Engineer: The target is a 4Fe-4S ferredoxin-type domain-containing protein from Thermococci.

Target sequence: MTTLLFLMKIKYSEGREMKKIKVLVNEDKCYLCGGCAGVCPALAIRVSSSWQFFEDKCISCMICIKACPVGALSYEEVAQ

Starting minibinder: SRYEEIWLKNVEKTLDITDRVRAGKATIEEARRLLSDARRTKEEVEDEDDEDVREMGANFANLGSVMLKLVPEQQG

The two are predicted to dock like this:
């Protein structure tokens, strides 16, 4: 685990048990700008002609949701 | 790593202005500054061997462009 990923995991999971999430995109709002991919510390999002999410890389930090200027991203909890 | 350095440099700036853009409180000057900083970063990493670093630079620049479009232009 890299130092950055470790620190982000602690910072955003503090006081809560980690839950696995799936990030969802509202295609009607999304500009495909890639900002969510840029702020993702785990490379769990890729944006090209489409928005892609790699659930197995996601550390559930929710930074991408906070970074979207149009509010196009949301999440749902998933079972292991 | 270079990825972590670029990430640390940019993520807090991005999150800070995003709240103001969503609230309709961001100024055109701060959106222009974010875009200018992001474009400089993209240029600085264009020759990096690591594709993830280059892609992150492009992603921040594209985000800055979108944020600028979302802020009303001041008449001057």
């Amino acid at each position: 685990m890299t130092t950055l990923l470790f620190l982000m995991k602690i910072k955003y999971s503090e006081g809560r048990e980690m839950k696995k999430i799936k990030v969802l995109v509202n295609e009607d709002k999304c500009y495909l700008c890639g900002g969510c991919a840029g702020v993702c510390p785990a490379l769990a999002i890729r944006v090209s002609s489409s928005w892609q999410f790699f659930e197995d890389k996601c550390i559930s930090c929710m930074i991408c949701i906070k970074a979207c200027p149009v509010g196009a991203l949301s999440y749902e909890e998933v079972a292991q | 790593s270079r990825y972590e350095e670029i990430w640390l440099k940019n993520v807090e700036k991005t999150l800070d202005i995003t709240d103001r853009v969503r609230a309709g409180k961001a100024t055109i000057e701060e959106a222009r500054r974010l875009l200018s900083d992001a474009r400089r970063t993209k240029e600085e990493v264009e020759d990096e061997d690591d594709e993830d670093v280059r892609e992150m630079g492009a992603n921040f620049a594209n985000l800055g462009s979108v944020m600028l479009k979302l802020v009303p232009e001041q008449q001057g």

Analyst: All structures and effects on binding here are a prediction model's plausible estimates, not measurements.

Engineer: What happens with D52A, F60I and N62H in the binder?

Analyst: Computed binding goes down, so the starting design remains the parent sequence, the best so far. Ala52 still touches target Leu43, and His62 adds a hydrogen bond to the target's Cys33 backbone. Ile60, however, loses the phenyl ring's packing against target Gly38 and Val39, a possible cause.

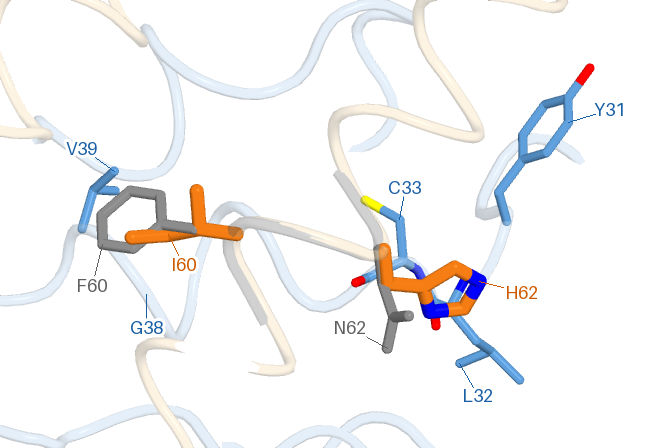
N62H and F60I near target Cys33, Gly38 and Val39, with old side chains gray, new ones orange and target residues blue. The close-ups each come from a single predicted structure, whose polar contacts are dashed; the text follows the consensus of the predictions, so the two can differ.

Engineer: And V11A, E12D and L15F?

Analyst: The modelled interaction gets weaker. The shorter Ala11 loses target Val39, while Phe15 keeps target Ile63 and Ala67 but gives up Lys66. Neither acid at binder position 12 makes lasting contact.

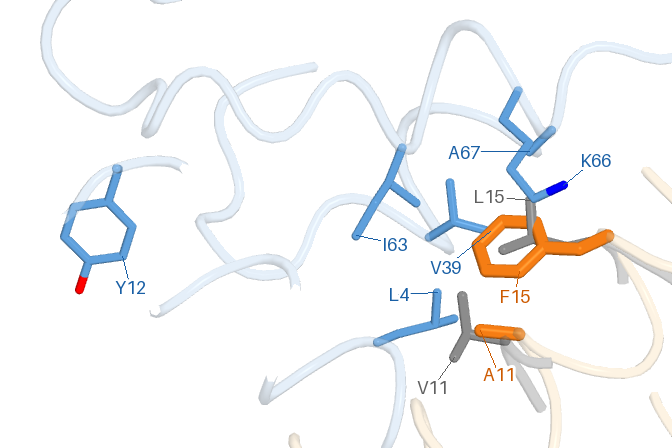
L15F and V11A beside target Val39, Ile63, Lys66 and Ala67.

Engineer: What about I17N, F60Y and G64A?

Analyst: This step is predicted to be beneficial and becomes the parent sequence. Tyr60 preserves the ring's packing and adds a hydrogen bond to the target's Gly38 backbone, which has no side chain to shield it. Binder Thr18 also gains target Pro69. Asn17 and Ala64 make no stable contact, so tyrosine is the likeliest contributor, though its effect isn't isolated.

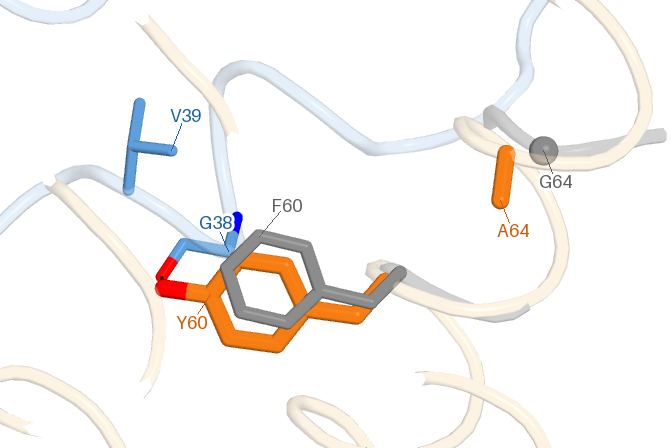
F60Y and G64A with target Gly38 and Val39.

Engineer: How do W7R, V11A and L63W fare?

Analyst: They are computed to be unfavorable. Arg7 reaches target Cys40 and Leu43 but abandons the indole's broad contact with Val39, Pro41 and Ile63, and binder Tyr3 disengages. Trp63 loses target Pro69, while Ala11 keeps Val39 this time.

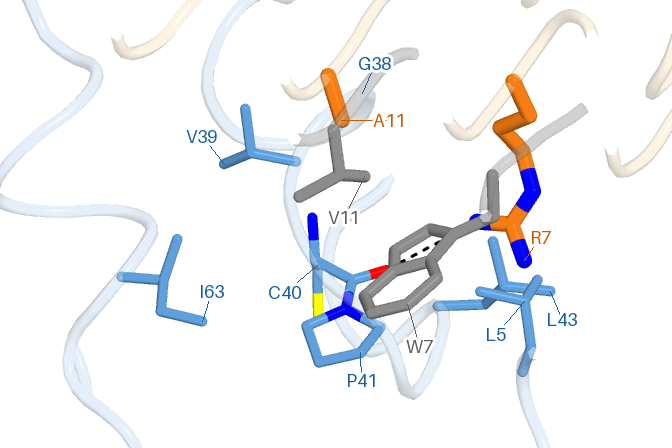
W7R and V11A near target Val39, Cys40, Pro41 and Leu43.

Engineer: Suppose the swaps are E12D, E51V and L70G?

Analyst: Computed binding falls. Gly70 has no side chain to cover target Pro69 and Val70 as leucine does, and may also loosen the helix. Val51 loses only a glancing contact with target Arg46, and Asp12 has no steady partner.

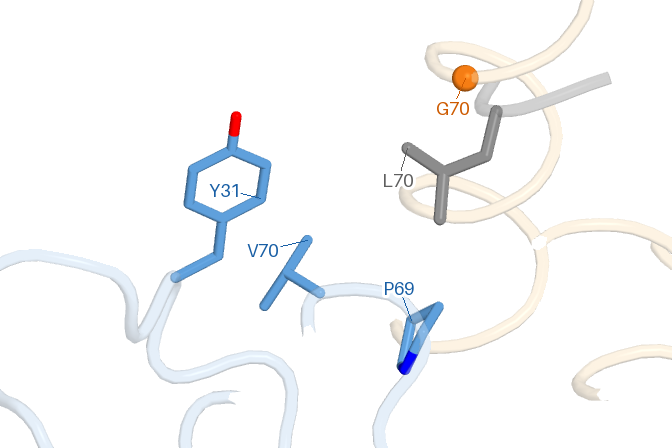
L70G beside target Tyr31, Pro69 and Val70.

Engineer: What do L15V, Y60H and L63V do?

Analyst: They are predicted to be neutral, and the parent sequence stays. His60 retains the hydrogen bond to target Gly38, and Val63 keeps leucine's partners. Val15 only grazes its patch, but new packing by binder Thr14, Met56 and Asn59 may compensate.

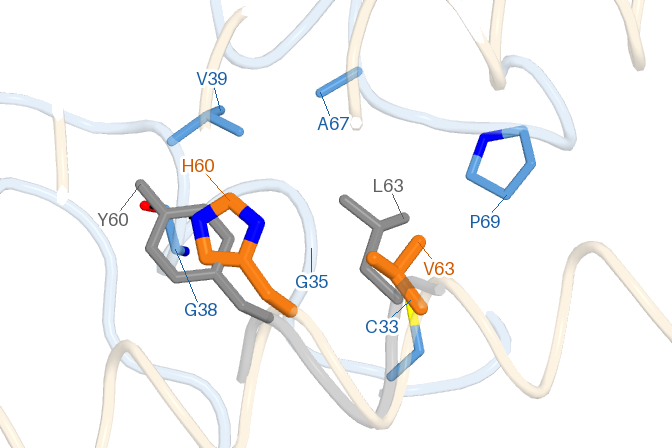
L63V and Y60H with target Cys33, Gly35, Gly38 and Pro69.

Engineer: And Y3L, W7Y and Y60I?

Analyst: The modelled interaction gets much weaker. Leu3 loses the hydrogen bond to the target's Cys40 backbone and the contact with Leu43, and Ile60 cannot bond to target Gly38. Tyr7 keeps the bond to target Val39 but no longer reaches Ile63. Losing several anchors together may explain the large drop.

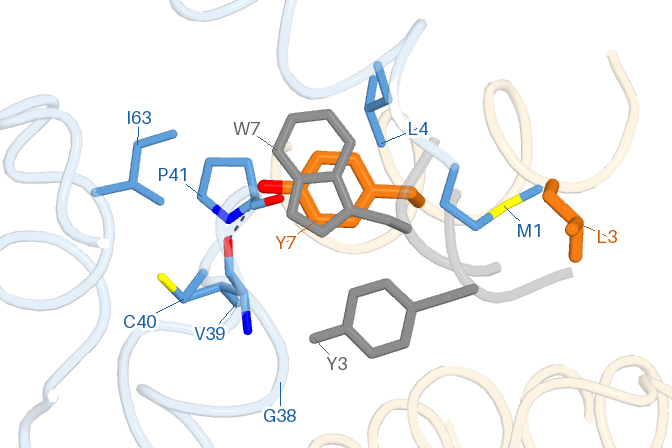
W7Y and Y3L near target Val39, Cys40, Pro41 and Ile63.

Engineer: What comes of V11W, E12L and E55Q?

Analyst: They are predicted to weaken binding. Uncharged Gln55 forfeits the salt bridge to target Arg46. Bulky Trp11 trades target Val39 for Ile63, and binder Tyr60 also slips off Val39. Leu12 finds no partner.

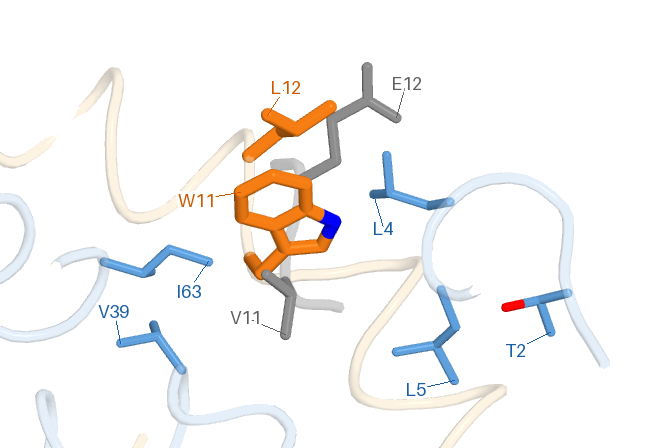
V11W and E12L with target Leu4, Val39 and Ile63.

Engineer: How about L8E, Y60F and L63W?

Analyst: This step is predicted to be deleterious. Phe60 keeps its packing but lacks the hydroxyl that bonds to target Gly38. Trp63 gains a hydrogen bond to the target's Ala67 backbone, apparently not enough to compensate, and Glu8 merely brushes target Leu4.

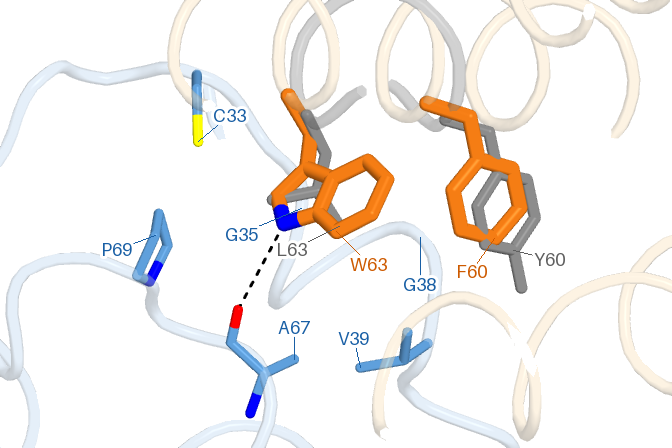
L63W and Y60F beside target Gly38, Ala67 and Pro69.

Engineer: And L8A, L15K and L70R?

Analyst: Computed binding goes down sharply. Lys15 loses target Ile63, Lys66 and Ala67, while Arg70 leaves target Pro69 and only skims Tyr31 and Val70. Charged side chains probably suit these largely nonpolar patches poorly. Binder position 8 has no steady contact either way.

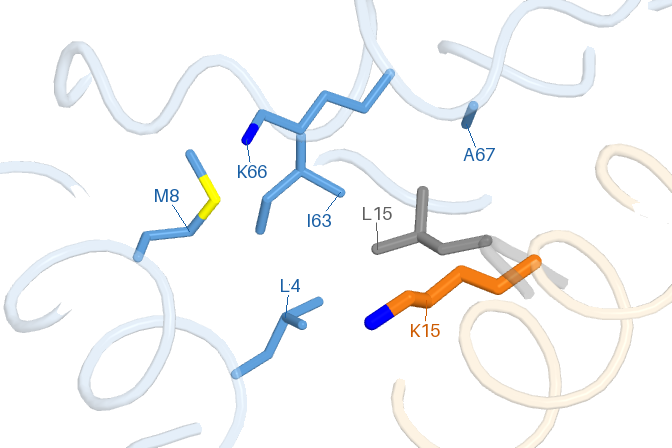
L15K near target Ile63, Lys66 and Ala67.

Engineer: What happens with T14V, D19W and Y60L?

Analyst: The modelled interaction is about unchanged, so the parent sequence stays. Binder positions 14 and 19 are marginal contacts to begin with. Leu60 touches target Gly38 without a hydrogen bond, and binder Arg22 loses its bond to target Cys68. New packing of binder Met56 on Gly38 may help, but the contacts don't fully explain this tolerance.

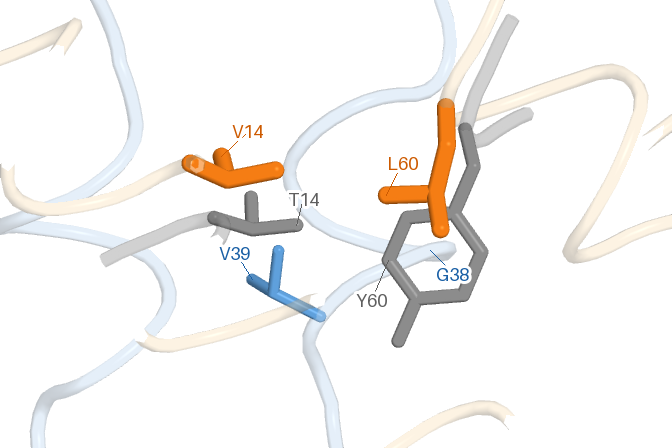
Y60L and T14V with target Gly38 and Val39.

Engineer: What about Y3L, L8D and N62F?

Analyst: They are computed to be strongly unfavorable. Leu3 again loses target Cys40 and Leu43, and binder Tyr60, though unchanged, comes away from target Gly38 and Val39. Phe62 keeps target Cys33, and Asp8 makes no lasting contact.

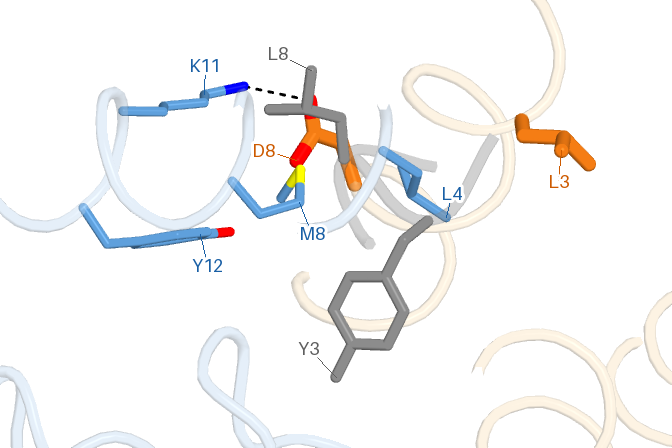
Y3L and L8D, with the old binder laid onto the new pose, near target Leu4, Met8, Lys11 and Tyr12.

Engineer: How do T41A, E46A and K69L fare?

Analyst: Computed binding goes up, giving a new parent sequence. Leu69 lightly touches target Tyr31, and binder Thr14 and Val66 gain target Val39 and Cys33 respectively, although binder Arg22 loses its Cys68 bond. The alanines sit in the second helix without target contacts and might stabilize it. The contacts don't single out a cause.

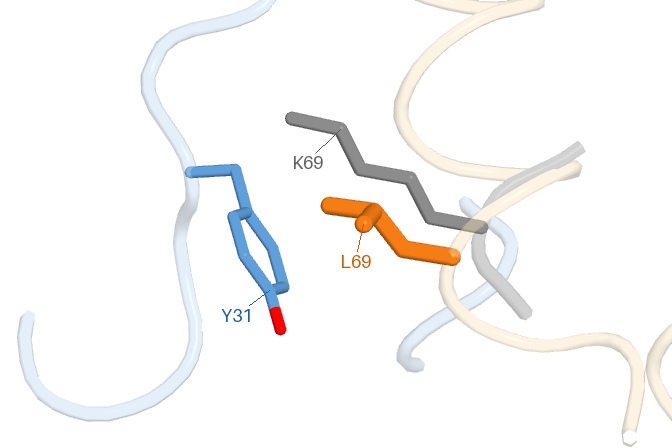
K69L beside target Tyr31.

Engineer: And E4R, L8A and V66I?

Analyst: The modelled interaction gets stronger, and these swaps join the parent sequence. Arg4 keeps a hydrogen bond to target Thr2 and shifts from Leu4 to Leu5. Ala8 sheds only a faint contact, and Ile66 retains target Tyr31 and Cys33. Binder Val11 loses target Val39, but binder Tyr3 gains a bond to the target's Ala37 backbone and binder Leu15 reaches target Tyr12. The benefit may come from this wider adjustment.

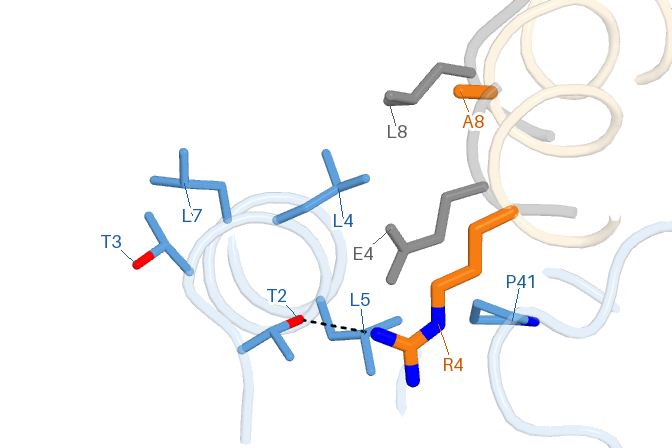
E4R and L8A near target Thr2, Leu4 and Leu5.

Engineer: What do R4E, E12L and K13R do?

Analyst: They are predicted to weaken binding greatly. Glu12 in this parent sequence forms a salt bridge with target Lys11, which leucine cannot make. Glu4 exchanges target Thr2 and Leu5 for Thr3, and binder Tyr3 loses its hydrogen bonds and packing. Arg13 has no steady partner.

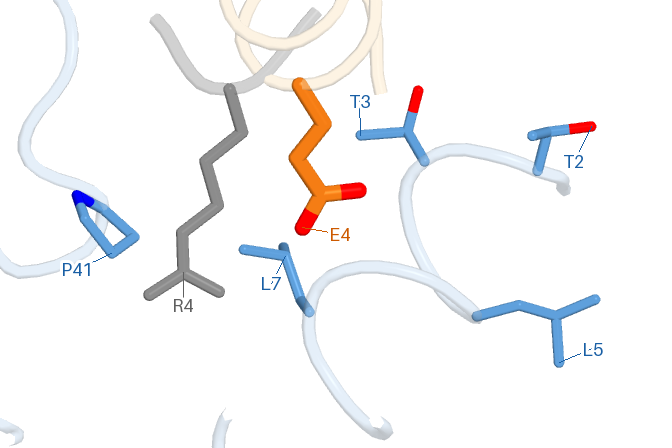
R4E with target Thr2, Thr3 and Leu5.

Engineer: And W7Y, T18V and Y60N?

Analyst: Computed binding drops steeply. Tyr7 still bonds to target Val39, but the smaller ring loses Leu4, Met8 and Ile63. Val18 packs like threonine yet lacks its hydroxyl for the target's Ala67 backbone. Asn60 loses target Gly38, and binder Glu12's salt bridge also breaks.

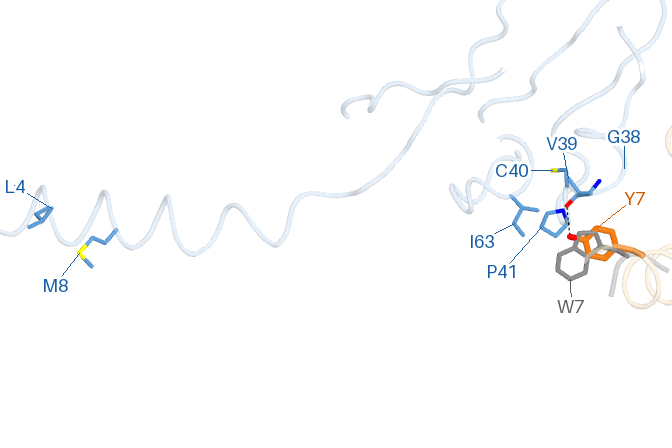
W7Y beside target Leu4, Met8, Val39, Pro41 and Ile63.

Engineer: Which design is best overall?

Analyst: The one carrying E4R, L8A, I17N, T41A, E46A, F60Y, G64A, V66I and K69L. Its modelled interaction is much stronger than the starting design's, and its interface is confidently predicted.

Final sequence: SRYREIWAKNVEKTLDNTDRVRAGKATIEEARRLLSDARRAKEEVADEDDEDVREMGANYANLASIMLLLVPEQQG

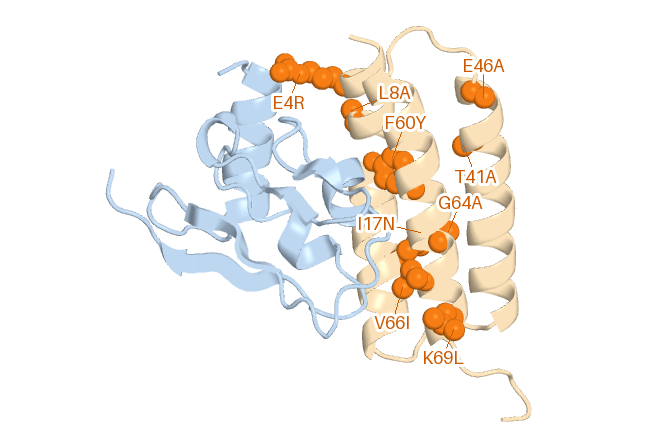
The final complex, target pale blue and binder pale orange, with side chains that differ from the start as orange spheres.

Engineer: So what does this target want from a binder?

Analyst: The predictions favor nonpolar packing combined with hydrogen bonds to the target's backbone, though grouped swaps make each position's role an inference. On the binder's first helix, that means Tyr3 bonding to target Ala37 and Cys40, a broad Trp7 over Val39 and Pro41, aliphatic Leu15 against Ile63, and Thr18 bonding to Ala67.

On the third helix, they favor Tyr60 at target Gly38, although histidine and leucine each appear in a neutral step. Aliphatic side chains at binder positions 63, 66 and 70 cover target Cys33, Pro69 and Val70. Binder Glu12 pairs with target Lys11, and binder Asp52 and Glu55 with target Arg46.

The predictions argue against leucine at binder position 3, replacing Trp7, positive charge at 15 or 70, glycine at 70, isoleucine or asparagine at 60, tryptophan at 63, and removing the salt bridges.